Single edits to a minibinder against a tail protein

The binder covered a mixed surface on the target, a tail protein. This surface comprised a helix near the N-terminus bearing both nonpolar and charged side chains, a neighbouring strand and loop rich in aromatic residues, and a short loop from later in the chain. All structures and binding outcomes described here were computed, not measured.

Target sequence: MTPEGLKFISKALKPLVNYHFLYYKTDKVEYPYWVGEYLENEYSAETNYQETTFILTGVTRGSYLELEKQKEIIKKALKDKRAILPSGTGIAVYFDYSMPIRVDDIELQKIQINLTIQEWEV

Starting binder sequence: GELEREARRLEVLVAENFQAFQASVREVKRLKNSGDGPAFSRAKAELMRTENALLDAVDRLEAQRRLMAQ

This is the structural model for those sequences.
Amino acid sequence: MTPEGLKFISKALKPLVNYHFLYYKTDKVEYPYWVGEYLENEYSAETNYQETTFILTGVTRGSYLELEKQKEIIKKALKDKRAILPSGTGIAVYFDYSMPIRVDDIELQKIQINLTIQEWEV
Amino acid sequence: GELEREARRLEVLVAENFQAFQASVREVKRLKNSGDGPAFSRAKAELMRTENALLDAVDRLEAQRRLMAQ
Repeated sequence: MTPEGLKFISKALKPLVNYHFLYYKTDKVEYPYWVGEYLENEYSAETNYQETTFILTGVTRGSYLELEKQKEIIKKALKDKRAILPSGTGIAVYFDYSMPIRVDDIELQKIQINLTIQEWEV
Repeated sequence: GELEREARRLEVLVAENFQAFQASVREVKRLKNSGDGPAFSRAKAELMRTENALLDAVDRLEAQRRLMAQ
């Protein structure tokens, strides 16, 4: 994941949902919220290509329907999104899947979204 | 020239801030469930600081590159 790629995702999500990287960072928890994390998958030296799994976890204590609506907002904003970043780096975002996450706290609802992010030098 | 030198300086700044950001991610993960609540809270605050610094450095580099394209 490049720094520009990280900014690209953060800038796309922050105006749409209550997005934080890794952990929720404010004292007052506002539901629903989403936390993001990434894992590096693949690298190709020929094109300076790299592939990243970006994982978003949505959390609420309220309606699962509201969390599902936000998942659809995220999907619409990011699915098949492509751009050339200011460095000339290409970025492409793919929606892989989403799934509900079981939690022991019956008042909590969670959804996981998995994205594939591809970055390459043009 | 001077514009290219500033761009290279900002590229170094981005790289340094990215390393600091990644280190703060590792520290938060290490301290999770450690039993040291104050240390974990400080690590989360540091992650916020390093993330903000990284994104600001990226913004500055992008602005410099736009200036050079004019």

The 70-residue binder met the target with two helices. The first made mostly nonpolar contacts with target Pro3, Leu6, Phe21, Leu22 and Tyr23, while the second combined packing with salt bridges to target Glu4, Lys7 and Lys25. Each trial made one edit to the working design, meaning the best design up to that point, and was judged against it.

Scoring L54F in the first trial suggested much poorer binding. Binder Leu54, on the second helix, had rested against target Pro3, and with phenylalanine there the binder could not be placed reliably. The rigid ring was probably too bulky for the space beside the target helix.

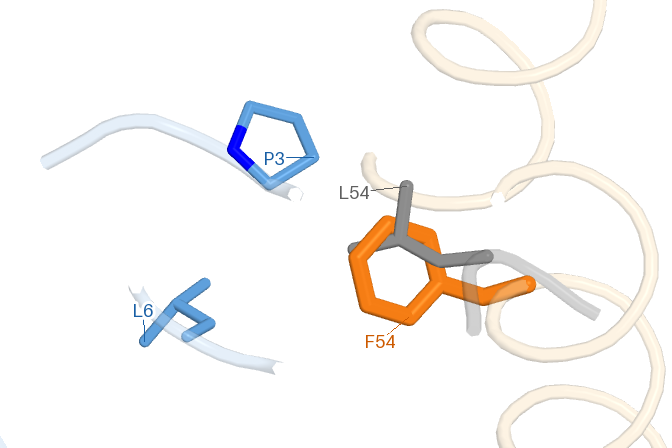
L54F is shown with target Pro3 and Leu6, with the old side chain in gray, the new one in orange and target residues in blue. The close-ups each come from a single predicted structure, whose polar contacts are dashed; only those that persist from model to model count as bonds in the text.

With V28W, the modelled complex seemed far more loosely bound. Binder Val28, on the first helix, had touched target Leu22 and Tyr23, whereas the variant had no well-defined binding arrangement. A site that accommodated a small branched side chain may have lacked room for an indole ring.

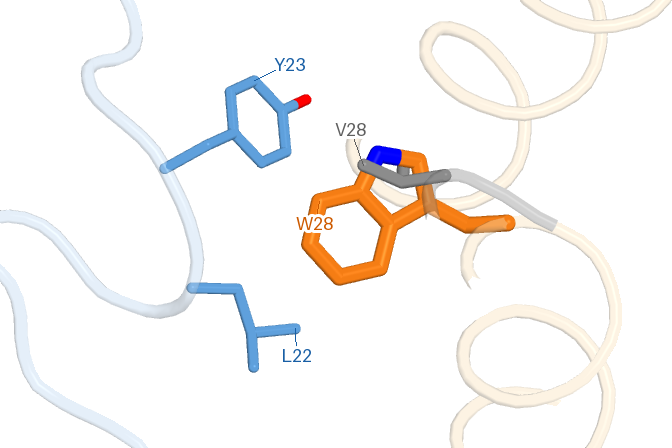
V28W is shown beside target Leu22 and Tyr23.

D59W on the binder sent predicted binding sharply down from the working design. Asp59, on the second helix, had lain against target Lys7 and formed a salt bridge with it. No dependable complex emerged with tryptophan, plausibly because a large neutral ring could not replace that charge pairing.

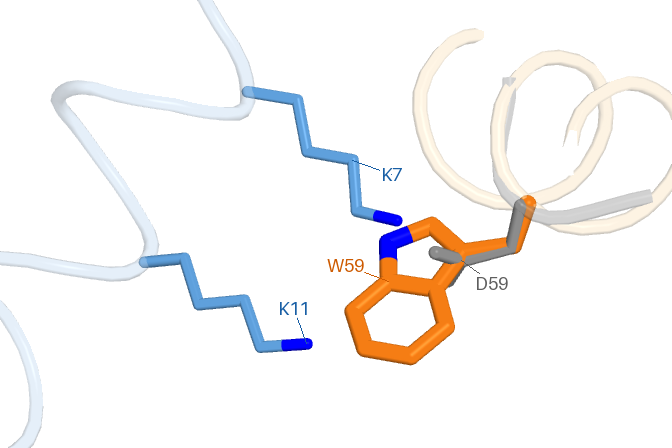
D59W, laid onto the earlier design's pose, is shown with target Lys7 and Lys11.

Scoring E51R pointed to much weaker binding. Glu51, on the binder's second helix, had formed a salt bridge with target Lys25, and arginine left the binder's placement uncertain. Reversing the charge likely introduced repulsion on this lysine-rich part of the target.

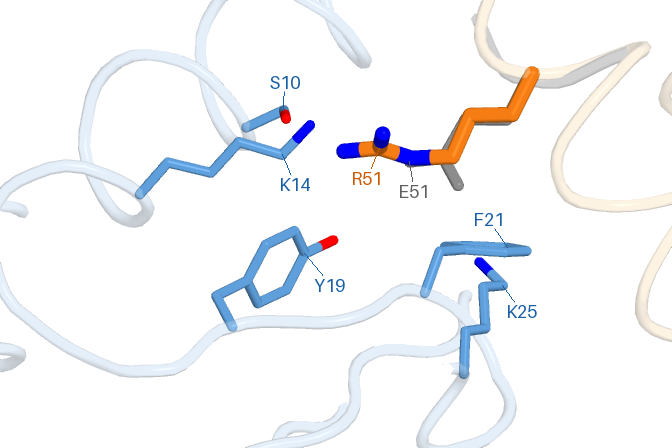
E51R, laid onto the earlier design's pose, is shown with target Ser10, Lys14, Tyr19, Phe21 and Lys25.

With F21W, the complex was predicted to be much less tightly bound. Binder Phe21, on the first helix, had nestled against Leu6 and Phe21 of the target. Tryptophan preserved aromatic character but gave no trustworthy arrangement, suggesting that the size and shape of the ring mattered.

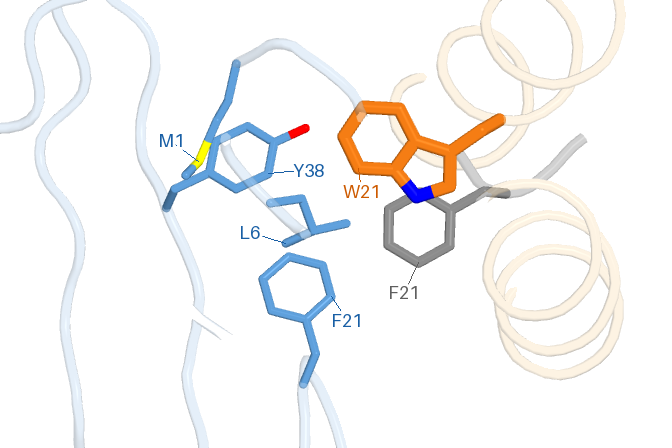
F21W is shown among target Met1, Leu6, Phe21 and Tyr38.

F18L lowered predicted binding greatly relative to the working design. Binder Phe18, a turn earlier on the same helix, had lain against target Pro3, and the leucine variant could not be positioned with confidence. Aromatic faces often stack well on proline rings, an interaction that the smaller, branched leucine presumably could not reproduce.

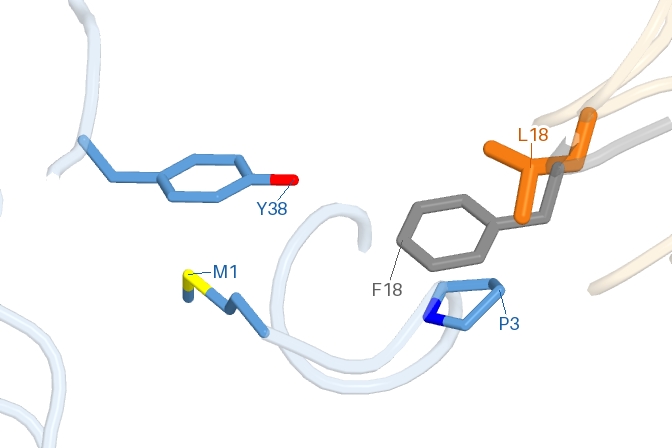
F18L is shown with target Met1, Pro3 and Tyr38.

Scoring K32W suggested essentially unchanged binding. Lys32, in the loop between the binder's helices, had both touched target Tyr23 and hydrogen-bonded to it. Tryptophan kept the packing without the hydrogen bond, so its broad ring may have offset the loss. The starting sequence remained the working design.

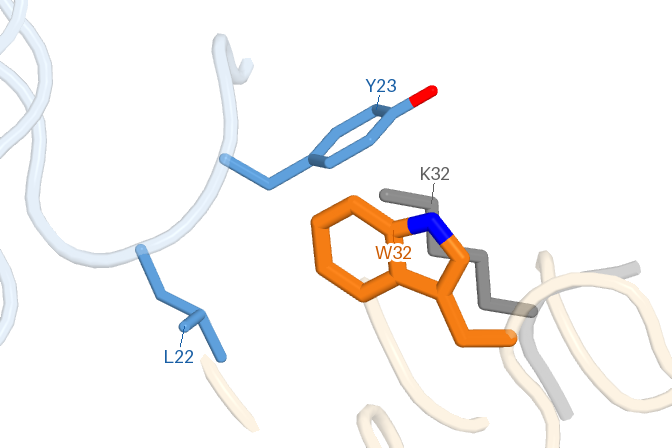
K32W is shown beside target Leu22 and Tyr23.

With M48D, the modelled complex seemed more tightly bound. Met48, on the binder's second helix, had simply rested against target Lys25. Aspartate maintained that contact and added a salt bridge to the same lysine, which was the likely source of the gain. M48D was carried into the working design.

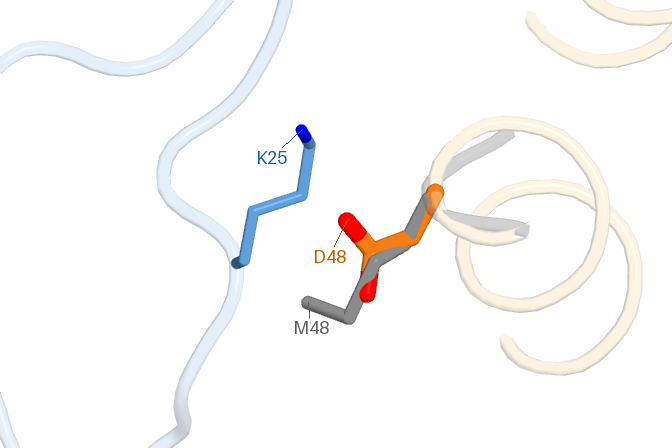
M48D is shown with target Lys25.

V25N on the binder brought predicted binding far below that of the working design. Val25, on the first helix, had only grazed target Phe21 and Leu22, yet asparagine left no reliable binding arrangement. Such light contact did not explain so large an effect. A polar amide beside nonpolar target residues, or asparagine's modest tendency to form helices, may have contributed.

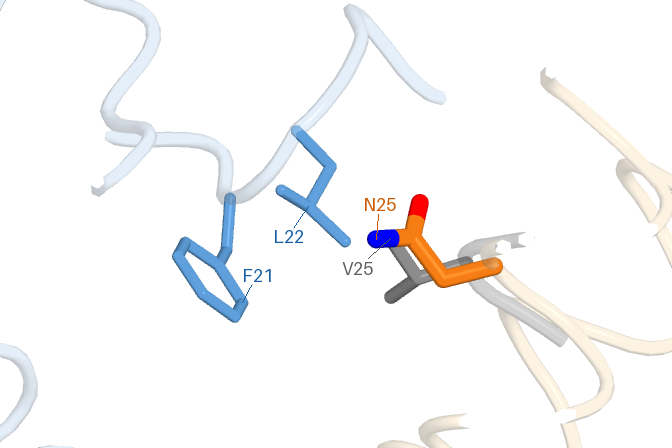
V25N is shown next to target Phe21 and Leu22.

Scoring L54Y suggested poorer binding. Where binder Leu54 had touched target Pro3, tyrosine reached both Pro3 and Leu6. Elsewhere, however, binder Asp48 lost its salt bridge to target Lys25, and binder Asp59 and Glu62 lost their packing against target Lys7 and Glu4, respectively. Together with L54F, this suggested that an aromatic ring here disturbed the seating of the second helix.

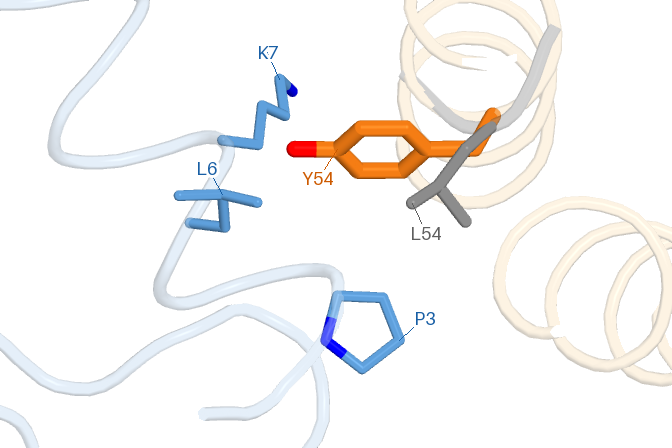
L54Y is shown with target Pro3, Leu6 and Lys7.

With E62L, the predicted complex seemed far looser. Binder Glu62, on the second helix, had contacted target Glu4 and Pro86 and formed a salt bridge with target Lys7. Leucine removed the close approach of two negative charges at Glu4, but the binder no longer had a dependable placement. Losing a polar group between charged target residues apparently outweighed any relief from repulsion.

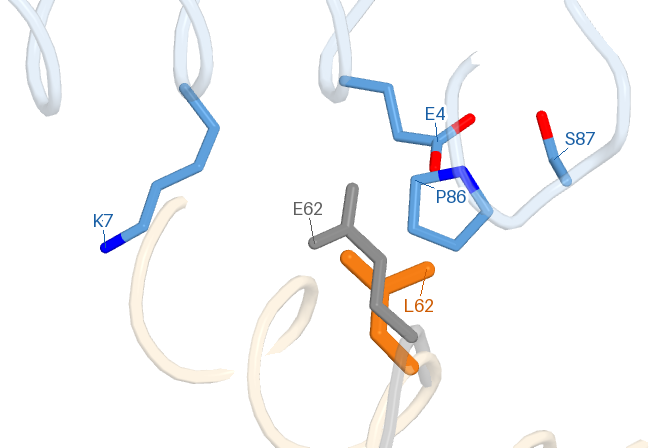
E62L is shown among target Glu4, Lys7, Pro86 and Ser87.

E62H left predicted binding about level with the working design. Histidine kept the packing against target Glu4 and Pro86, gave up the salt bridge to Lys7, and replaced the like-charge approach to Glu4 with a hydrogen bond. Binder Asp48 also lost its bridge to target Lys25, and binder Asp59 its packing against target Lys7. The new hydrogen bond, which leucine could not form, may have balanced these losses. The edit was not retained.

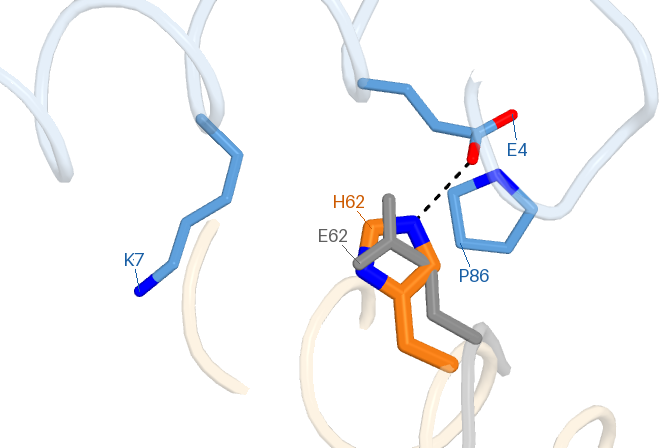
E62H is shown with target Glu4, Lys7 and Pro86.

Scoring K44V suggested better binding. Lys44, on the binder's second helix, had leaned on target Tyr23, and valine contacted both Tyr23 and Lys25. Binder Val28 and Lys32 ceased to pack against target Tyr23, as did binder Asp48 against target Lys25. The gain may have come from substituting a compact nonpolar group for a positive charge near the target lysine. K44V joined M48D in the working design.

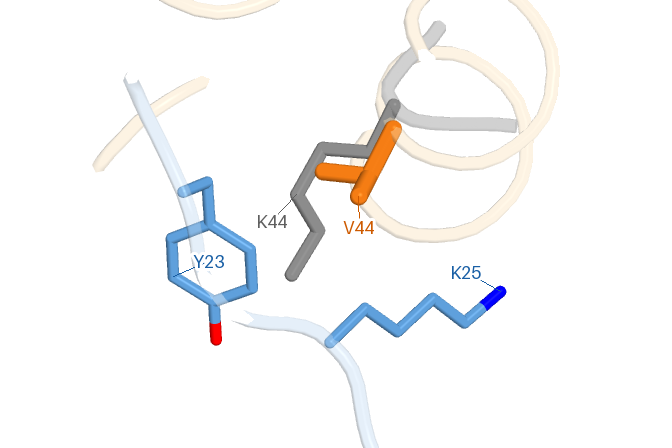
K44V is shown beside target Tyr23 and Lys25.

With F21S, the modelled complex seemed much more weakly held. The ring of binder Phe21 had covered target Leu6 and Phe21, and the serine variant yielded no convincing complex. A small hydroxyl-bearing side chain probably left this nonpolar patch unfilled.

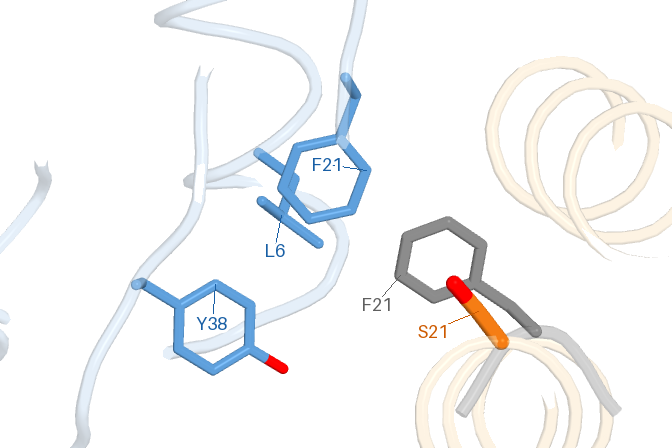
F21S is shown with target Leu6, Phe21 and Tyr38.

R65Y on the binder raised predicted binding above the working design. Arg65, near the end of the second helix, had formed a salt bridge with target Glu4 and touched Ser87. Tyrosine gave up the bridge and lay against target Pro86 and Ser87. Farther away, binder Lys29 gained contact with target Leu22, while target Thr26 gained packing from binder Phe40 and a hydrogen bond from binder Ser41. Binder Val44 and Leu54 lost contact with target Lys25 and Pro3, respectively. The benefit could have reflected ring packing against proline, a small shift of the whole binder, or both. R65Y was carried forward.

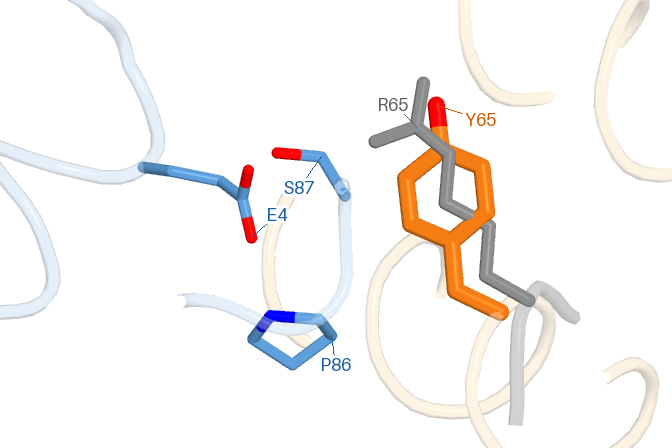
R65Y is shown with target Glu4, Pro86 and Ser87.

Scoring F21T pointed to much poorer binding. Unlike binder Phe21, which had packed against target Leu6 and Phe21, threonine only brushed the target phenylalanine. Binder Val25 also lost its packing against that residue, and binder Val28 and Lys29 lost theirs against target Leu22, although binder Val44 regained target Lys25. Since larger and smaller replacements had all fared badly, phenylalanine appeared to provide a close fit that seated the first helix.

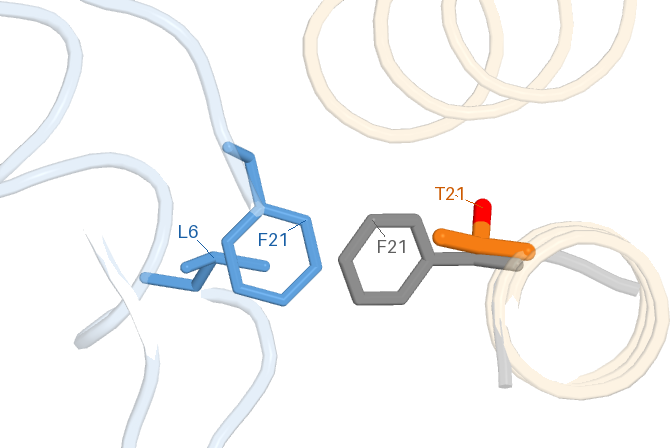
F21T is shown beside target Leu6 and Phe21.

With L55I, the modelled complex seemed about as tightly bound as before. Binder Leu55, on the second helix, had touched target Lys7 and Ser10, whereas isoleucine reached only Lys7. The serine contact therefore appeared to contribute little. The working design kept leucine.

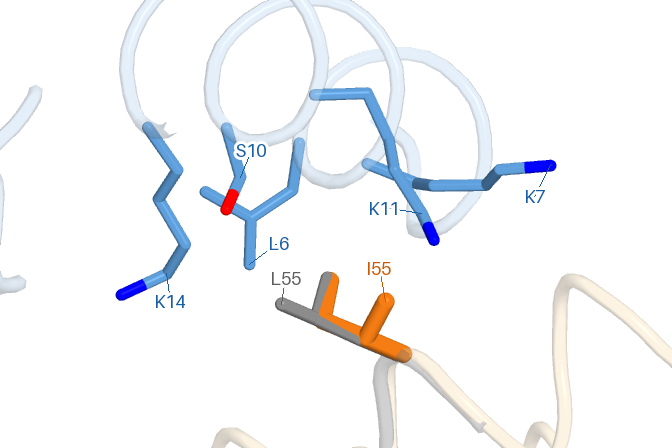
L55I is shown among target Leu6, Lys7, Ser10, Lys11 and Lys14.

R66Y left predicted binding roughly flat against the working design. Arg66, near the end of the binder's second helix, had touched target Pro86 while lying close to the like charge of target Lys7. Tyrosine made no consistent contact with the target, so lost packing and reduced repulsion may have cancelled. The edit was not kept.

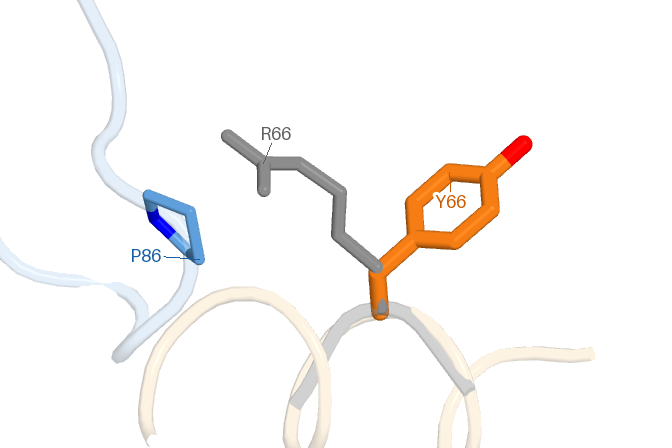
R66Y is shown with target Pro86.

Scoring E51L suggested little change in binding. In this working design, binder Glu51 rested against target Phe21 and no longer bridged to target Lys25. Leucine preserved that packing, although binder Val25, Lys29 and Phe40 lost contacts with target Phe21, Leu22 and Thr26, respectively. Set beside E51R, which was tried in the starting design, this suggested that avoiding a positive charge here mattered more than keeping a negative one. Glutamate was retained.

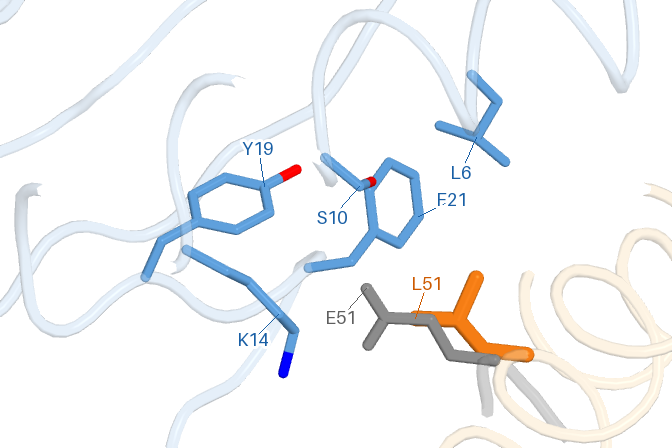
E51L is shown with target Leu6, Ser10, Lys14, Tyr19 and Phe21.

The best design overall carried M48D, K44V and R65Y. Its predicted binding was far better than that of the starting design, and its interface was modelled with confidence.

Final binder sequence: GELEREARRLEVLVAENFQAFQASVREVKRLKNSGDGPAFSRAVAELDRTENALLDAVDRLEAQYRLMAQ

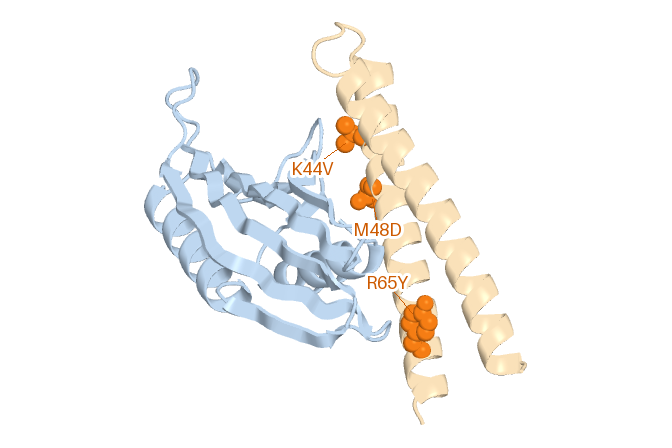
The whole final complex is shown with the target in pale blue, the binder in pale orange and the side chains changed by M48D, K44V and R65Y as orange spheres.

Overall, the predictions favored a closely fitted nonpolar face on the binder's first helix. This meant phenylalanine at position 18 against target Pro3, phenylalanine at 21 against target Leu6 and Phe21, and small nonpolar side chains at 25 and 28 beside target Leu22. On the second helix, they favored a compact, uncharged residue at 44 beside target Tyr23, an aliphatic one at 55, and tyrosine at 65 against target Pro86 and Ser87. Around target Glu4, Lys7 and Lys11, they favored aspartate at binder position 59 and a hydrogen-bonding side chain, glutamate or histidine, at 62. Aspartate was also preferred to methionine at 48, although its salt bridge to target Lys25 did not persist in the final model.

Binder positions 32 and 66 each tolerated an aromatic replacement, and 51 tolerated leucine, without predicted benefit. The changes to avoid, according to the predictions, were bulky rings at 28, 54 or 59, replacement of the phenylalanines at 18 and 21, a polar amide at 25, a positive charge at 51, and a purely nonpolar side chain at 62.